Mutational analysis of a nanobody designed against an acyl-CoA thioesterase

The target was an acyl-CoA thioesterase from Nonomuraea.

Target sequence: MVRFADIDSLGHVNNVRFLDYLEDARFEMFHLDPHRAGDGPFSSLVVAKHEIEYRRPLDFRAEPVRVETWVTEIRAVRFTLEHQILDDHDLYVTARSVIVAYDVKRGAPRRLNEDELAYLKRFAE

Starting nanobody, numbered sequentially along the chain: QVQLVESGGGLVQPGGSLRLSCAASGFTDRLRLVAWFRQAPGKEREGVSWLFIRFGYTTYVDSVKDRFTISRHNANNTVYLQMNMLKPEDTAIYYCAANTSLEQPGVEEFYKYWGQGTQVTVSS

The predicted pose of the binder on its target:
């Protein structure tokens, strides 16, 4: 439920909420979907950068919006996700996110492994 | 601000059960992840169980899988850890932790909110 203070004077959902939607989509893509399929390819991913364009305001509502996600660049230690937040009528947000594979023990980027690369290529444009 | 208060710890015999509670108060609408951590004597604190609120998804470390169950009661903002078939190895201070992000759920440094802990002792 959106608190009253989260809705601007025009009844729009605030921009911080959109980042939550993108995070939900990433979690489902990289943690839940692989787990349900018996895979477990990803650990220790970190968001290095978000670029977000707010194209149309989204009013508070009960109906969900759809987040579409695909991969546009794959590098040795990082990859780029593209996102759209939309419904059947409108496109509300476009975004790019740079994701880095990370080794928590070393505190440094690590190479994507073969299973991770194969998974990412399934969603490549 | 979010405040977390654990309860339900105590002394129990091996094979027994306890239910821990973590009551959340304050501005809880942005919480996305609740977890239980534990710290046994002389050991580092470790994650035990996780609840991903929006998904209803739960997960556990292997050592407690099938014995512990994390759950949430929406009406009272309380998360429970049902601990069954307790072993002496489960003796620890149990901490409830919560975060507004889903990043690095197993890494304690990423959690913004912590309870004070509740002692669980499993012995004859």
């Amino acid at each position: 439920m959106v608190r009253f203070a989260d809705i601007d004077s025009l009844g729009h959902v605030n921009n911080v909420r959109f980042l939550d939607y993108l995070e939900d989509a990433r979690f489902e893509m990289f943690h839940l979907d692989p787990h349900r399929a018996g895979d477990g390819p990803f650990s220790s991913l970190v968001v290095a950068k978000h670029e977000i364009e707010y194209r149309r305001p989204l009013d508070f509502r009960a109906e969900p919006v759809r987040v579409e996600t695909w991969v546009t660049e794959i590098r040795a230690v990082r990859f780029t996700l593209e996102h759209q937040i939309l419904d059947d009528h409108d496109l509300y947000v476009t975004a790019r996110s740079v994701i880095v594979a990370y080794d928590v023990k070393r505190g440094a980027p690590r190479r994507l492994n073969e299973d991770e690369l194969a998974y990412l290529k399934r969603f490549a444009e | 601000q979010v405040q977390l208060v654990e309860s339900g710890g105590g002394l129990v015999q091996p094979g027994g059960s306890l239910r821990l509670s973590c009551a959340a108060s304050g501005f809880t609408d942005r919480l996305r992840l609740v977890a239980w951590f534990r710290q046994a004597p002389g050991k580092e604190r470790e994650g035990v169980s996780w609840l991903f609120i929006r998904f209803g998804y739960t997960t556990y470390v292997d050592s407690v899988k099938d014995r512990f169950t994390i759950s949430r009661h929406n009406a009272n903002n309380t998360v429970y850890l049902q601990m069954n078939m307790l072993k002496p190895e489960d003796t620890a201070i149990y901490y409830c932790a919560a975060n507004t992000s889903l990043e690095q759920p197993g890494v304690e440094e990423f959690y913004k909110y912590w309870g004070q802990g509740t002692q669980v002792t499993v012995s004859s």

All structures and outcomes were predicted by computation, not measured.

The first mutant, Val107Leu, enlarged a CDR3 residue that only grazed target Val104. Its predicted affinity declined. No reliable binding pose emerged, and the valine's marginal contact did not explain the loss.

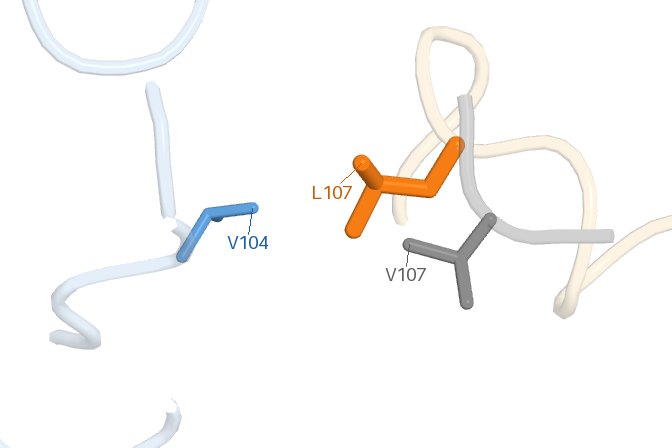
Val107Leu near target Val104, with the old side chain gray, the new one orange and the target blue. The close-ups each come from a single predicted structure, whose polar contacts are dashed; the text goes by what most predictions agree on, which may be fewer bonds.

Arg30Val + Phe55Arg replaced a CDR1 arginine that formed a salt bridge with target Asp20 and a CDR2 ring that lay against target Asp24, Phe27 and Leu32. The modelled grip loosened. The mutant could not be placed with confidence, and losing either the charge pair or the aromatic packing might have been responsible.

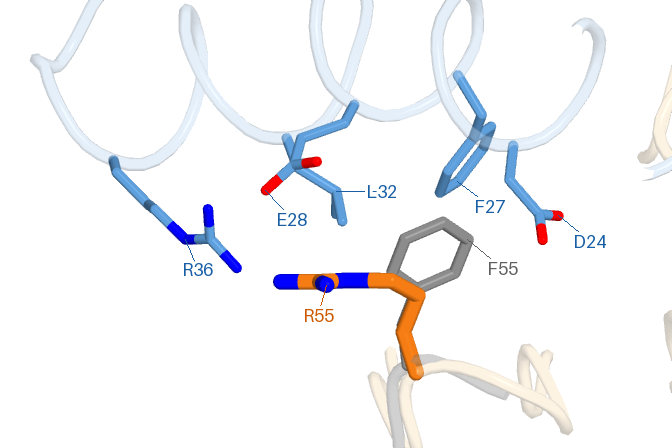
Phe55Arg, laid onto the parent's pose, with target Asp24, Phe27, Glu28, Leu32 and Arg36.

Arg32Lys + Tyr57Phe altered a CDR1 arginine paired with target Asp20, Glu23 and Asp24 and a CDR2 tyrosine resting on target Leu32. The combination was likely a setback. Both mutations were conservative, yet no dependable pose resulted, and their effects could not be separated.

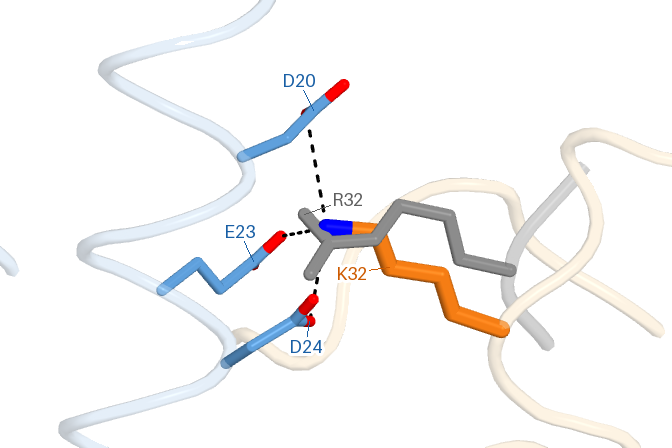
Arg32Lys with target Asp20, Glu23 and Asp24.

Glu103Asp + Gln104Asn shortened adjacent CDR3 side chains. Glu103 had brushed target Glu23, Val46 and Val47, and Gln104 had hydrogen-bonded to the backbone of target Leu45. Computed affinity improved, and the mutant became the parent. In a shifted pose, Asp103 formed a salt bridge with target Arg26, despite the like charge of nearby Glu23, and Asn104 bonded to the target backbone at Ser44 and Leu45. The shorter side chains may have positioned their polar groups better, although neither was tested alone.

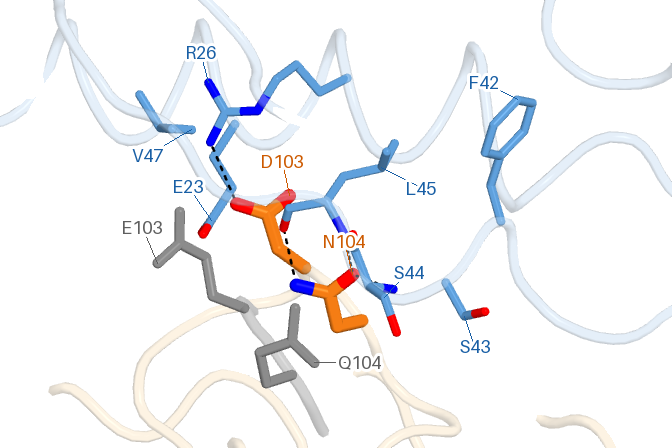
Glu103Asp + Gln104Asn with target residues including Glu23, Arg26, Ser44 and Leu45.

Phe55His put a polar ring in CDR2 where phenylalanine lay against target Asp24 and Phe27. The predicted grip neither tightened nor loosened, and the parent was kept. Histidine retained the Phe27 contact and hydrogen-bonded to Asp24, perhaps offsetting its smaller nonpolar surface.

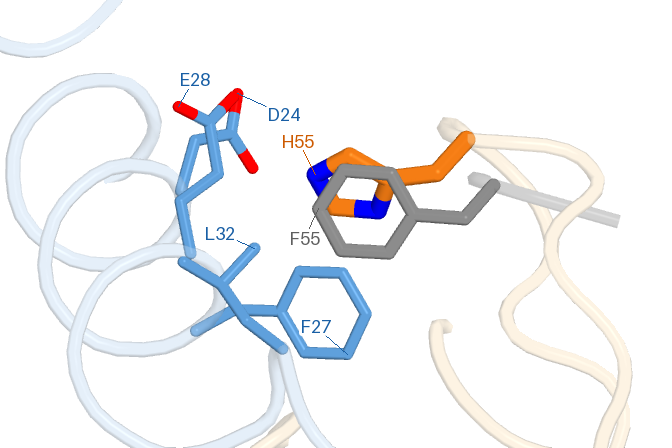
Phe55His with target Asp24, Phe27, Glu28 and Leu32.

Arg54Lys + Gly106Glu changed CDR2 and CDR3. Arg54 had paired with target Asp24 while touching target Tyr21 and the like-charged Arg3; Gly106 had no persistent contact. The pair was likely an improvement and was carried forward. The pose moved: Lys54 kept the salt bridge without contacting Arg3, Glu106 grazed target Ser43, and binder Phe55 and Tyr57 reached target Glu28 and His35, respectively. Relief of charge repulsion was a plausible contributor, but neither mutation was isolated.

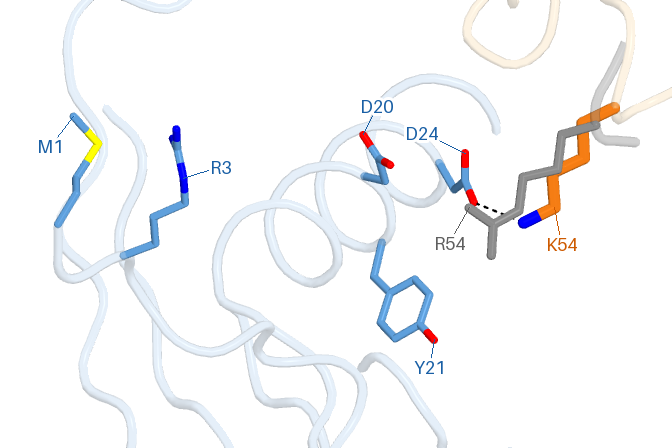
Arg54Lys with target residues including Arg3, Tyr21 and Asp24.

Arg32Lys + Tyr57Trp replaced an arginine now paired with target Glu23 and Asp24 and a tyrosine contacting target Phe27, Leu32 and His35. Predicted affinity held steady, and neither mutation was retained. Lys32 paired with target Asp20 and Glu23, while the larger Trp57 added target His31. Extra packing may have balanced a less suitable cation, or both changes may have been neutral.

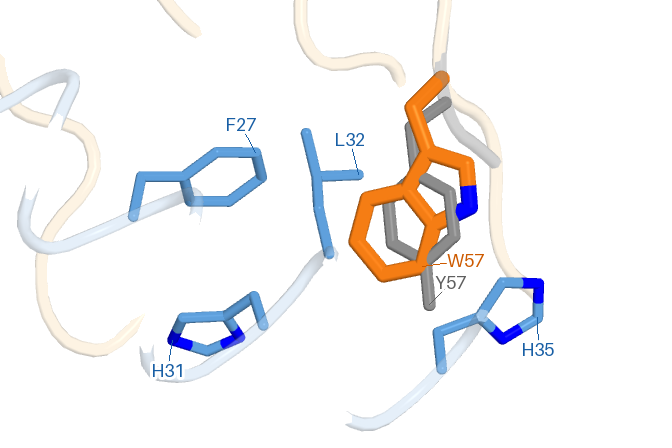
Tyr57Trp with target Phe27, His31, Leu32 and His35.

Leu102Arg introduced a charge at a CDR3 residue that sat against target Glu23 and Phe27, its backbone hydrogen-bonded to Glu23. The modelled grip loosened. Arginine kept those contacts and added salt bridges to target Glu23 and Asp24, but binder Ser101 lost its hydrogen bond to Glu23, and binder Phe55 left target Glu28. The new charge pairs apparently did not repay the disturbance to existing contacts.

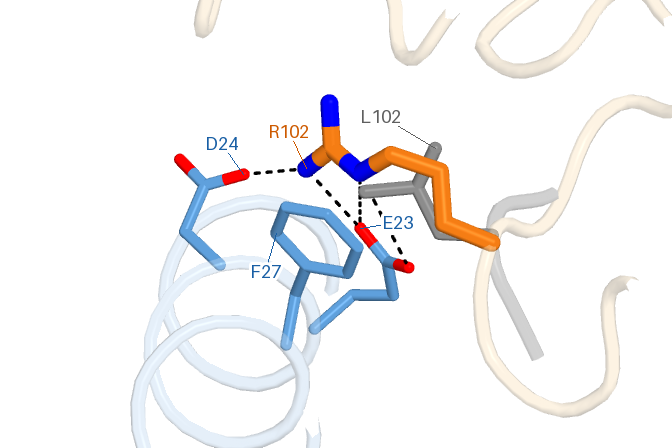
Leu102Arg with target Glu23, Asp24 and Phe27.

Tyr57Phe, now made alone, removed the hydroxyl from the CDR2 ring lying against target Phe27, Leu32 and His35. It was likely an improvement and entered the parent. The contacts were unchanged and offered no direct explanation, though a less polar ring may have suited this largely hydrophobic patch.

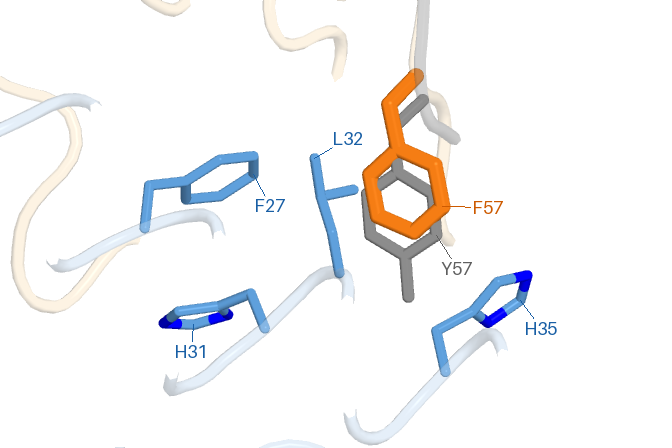
Tyr57Phe with target Phe27, His31, Leu32 and His35.

Asp103Leu + Asn104Arg replaced the CDR3 residues that paired with target Arg26 and bonded to the target backbone at Ser44 and Leu45. Computed affinity declined sharply. No trustworthy pose was found. Leucine could not keep the salt bridge, and arginine may have been too long for the asparagine's site.

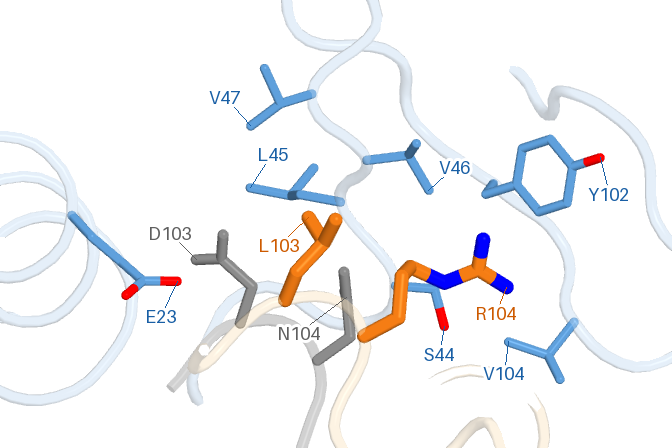
Asp103Leu + Asn104Arg with target residues including Glu23, Ser44, Leu45 and Val47.

Phe55His was repeated in the current parent, where phenylalanine touched target Asp24, Phe27, Glu28 and Leu32. The predicted grip loosened. Histidine contacted only Phe27, without its earlier hydrogen bond. A previously neutral mutation had become costly, probably because the phenylalanine now had more packing to lose.

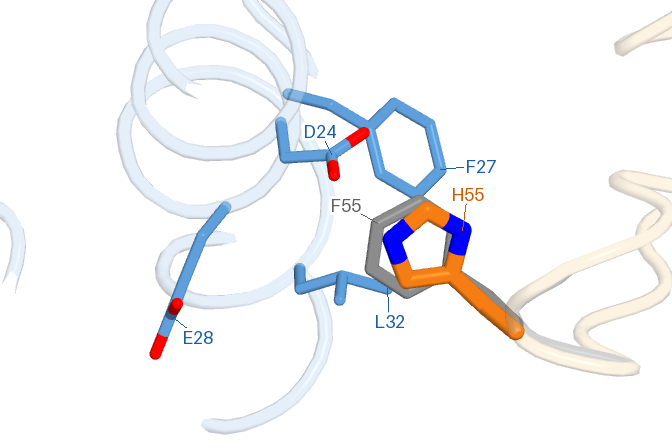
Phe55His beside target Asp24, Phe27, Glu28 and Leu32.

Arg32Lys + Glu106Gly exchanged the arginine paired with target Glu23 and Asp24 and removed a CDR3 glutamate that by now hydrogen-bonded to target Ser43 and Ser44. This was likely a setback. The pose shifted, Lys32 paired with target Asp20 and Glu23, and Gly106 merely skimmed target Pro41 and Ser43. The missing serine bonds offered one explanation, but a cost from lysine could not be excluded.

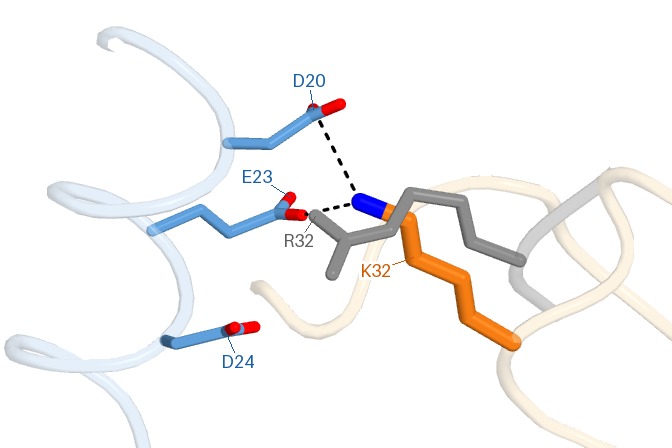
Arg32Lys beside target Asp20, Glu23 and Asp24.

Pro105Phe replaced a CDR3 proline resting on target His31. Predicted affinity improved markedly, and the mutant became the parent. Phe105 still contacted His31, but its neighbours rearranged. Binder Asp103 settled against target Glu23 and Val47, while Asn104 gave up its bond to target Leu45, met Val46 and bonded to the Val47 backbone. Exchanging proline's constrained backbone for a more flexible one bearing a large ring may have let the loop fit the target strand better.

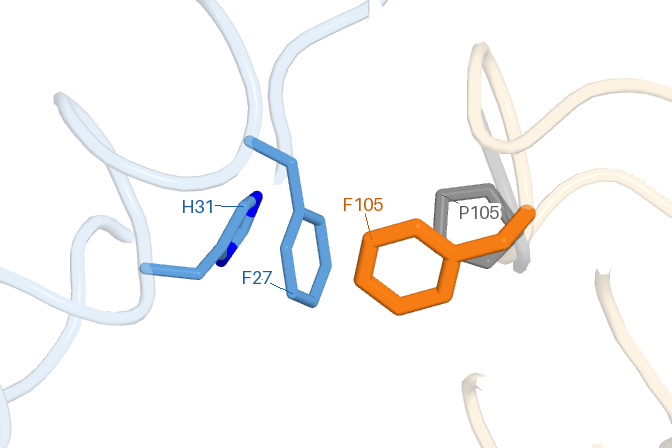
Pro105Phe, with the old binder laid onto the new pose, beside target Phe27 and His31.

Asn104Gln + Phe105Pro restored the starting residues at the positions contacting target Val46, Val47 and His31. The modelled grip loosened greatly. Gln104 made only glancing contacts, Pro105 made none that persisted, and binder Asp103 and Glu106 also lost interactions. Undoing Pro105Phe probably accounted for much of the decline, leaving the glutamine's share uncertain.

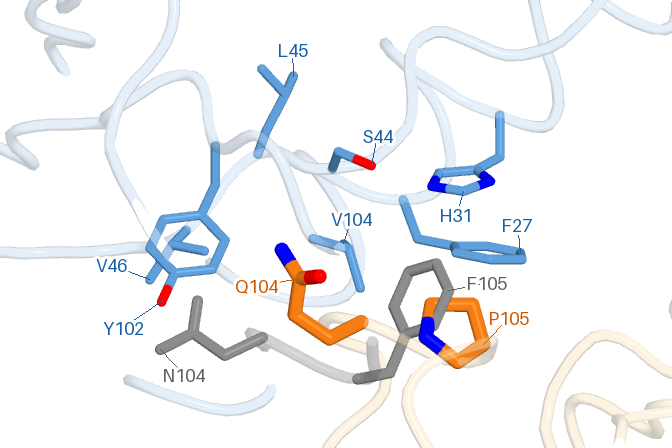
Asn104Gln + Phe105Pro with target residues including His31, Ser44, Leu45 and Val46.

Asn104Glu changed only the asparagine that lay along target Val46 and Val47 and bonded to the Val47 backbone. It was likely a major setback. Glutamate kept just the Val46 contact. Longer, charged and unable to donate a hydrogen bond, it seemed poorly matched to this strand.

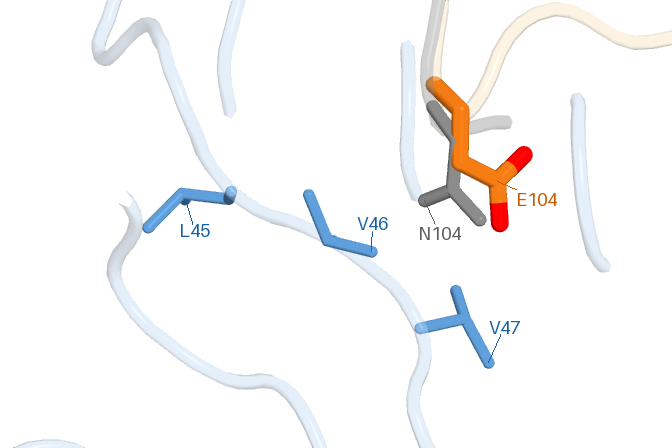
Asn104Glu with target Leu45, Val46 and Val47.

Arg32Tyr placed a neutral ring in CDR1 where arginine again bridged target Asp20, Glu23 and Asp24. Computed affinity declined. Tyrosine scarcely reached target Arg17 and Asp20, suggesting that the acidic cluster needed a positive partner.

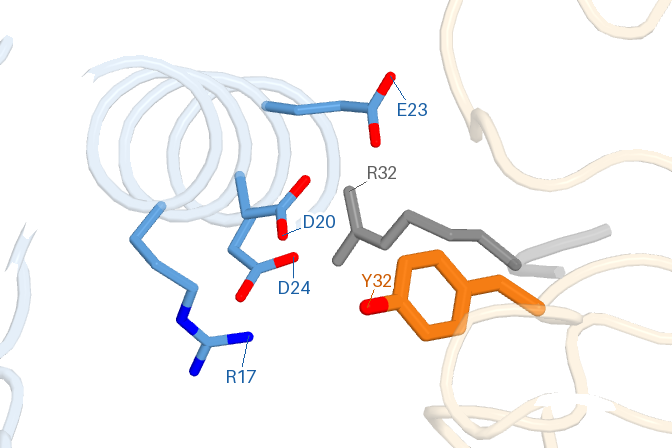
Arg32Tyr with target Arg17, Asp20, Glu23 and Asp24.

Arg32Thr + Phe55Ile replaced the same salt-bridging arginine and the ring covering target Asp24, Phe27, Glu28 and Leu32. The predicted grip loosened severely. The mutant had no convincing pose, plausibly because these shorter, branched side chains supplied neither the charge nor the broad packing surface.

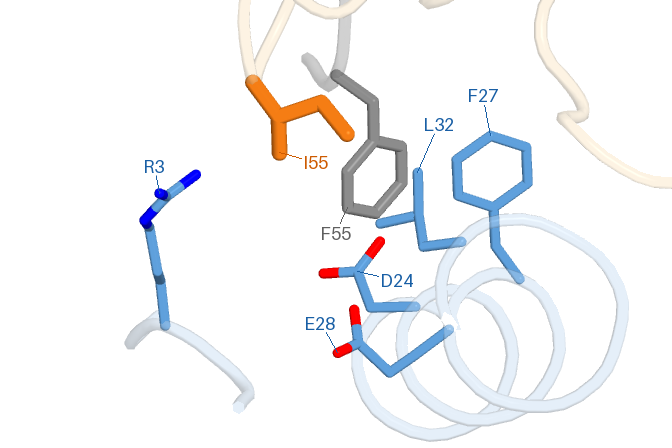
Phe55Ile with target Arg3, Asp24, Phe27, Glu28 and Leu32.

The best design overall carried Arg54Lys + Tyr57Phe + Glu103Asp + Gln104Asn + Pro105Phe + Gly106Glu. It had a confidently modelled interface and was predicted to bind far better than the starting nanobody.

Final sequence: QVQLVESGGGLVQPGGSLRLSCAASGFTDRLRLVAWFRQAPGKEREGVSWLFIKFGFTTYVDSVKDRFTISRHNANNTVYLQMNMLKPEDTAIYYCAANTSLDNFEVEEFYKYWGQGTQVTVSS

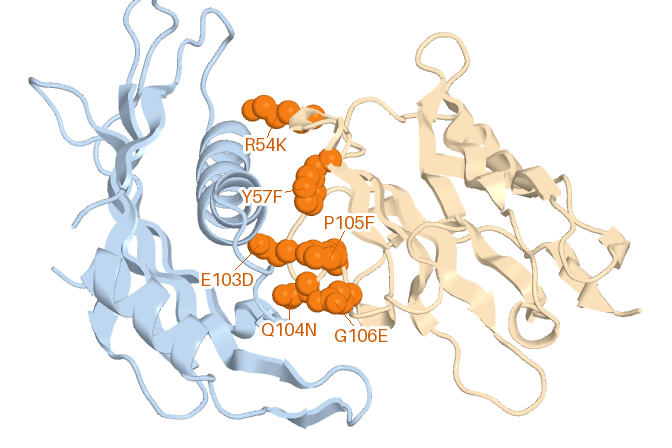
The final complex, with the target pale blue, the binder pale orange and the mutated side chains as orange spheres.

Taken together, the predictions favored positive side chains facing the target's acidic helix at Asp20, Glu23 and Asp24, supplied by binder Arg30, Arg32 and Lys54. They favored hydrophobic packing around target Phe27, His31, Leu32 and His35, supplied by binder Leu102 and phenylalanines at 52, 55, 57 and 105; the last gave the largest gain. The preferred polar residues in CDR3 were Ser101 facing target Glu23, Asp103 facing Arg26, the short amide Asn104 facing the strand backbone, and Glu106 facing Ser44, although not all were tested separately.

The predictions disfavored replacing binder Arg32 with a neutral residue, reducing the packing at 55, and placing arginine at 102, a long charged side chain at 104, proline at 105 or leucine at 107. Additional salt bridges did not guarantee better predicted binding, and a mutation tolerated in one parent could be costly in another.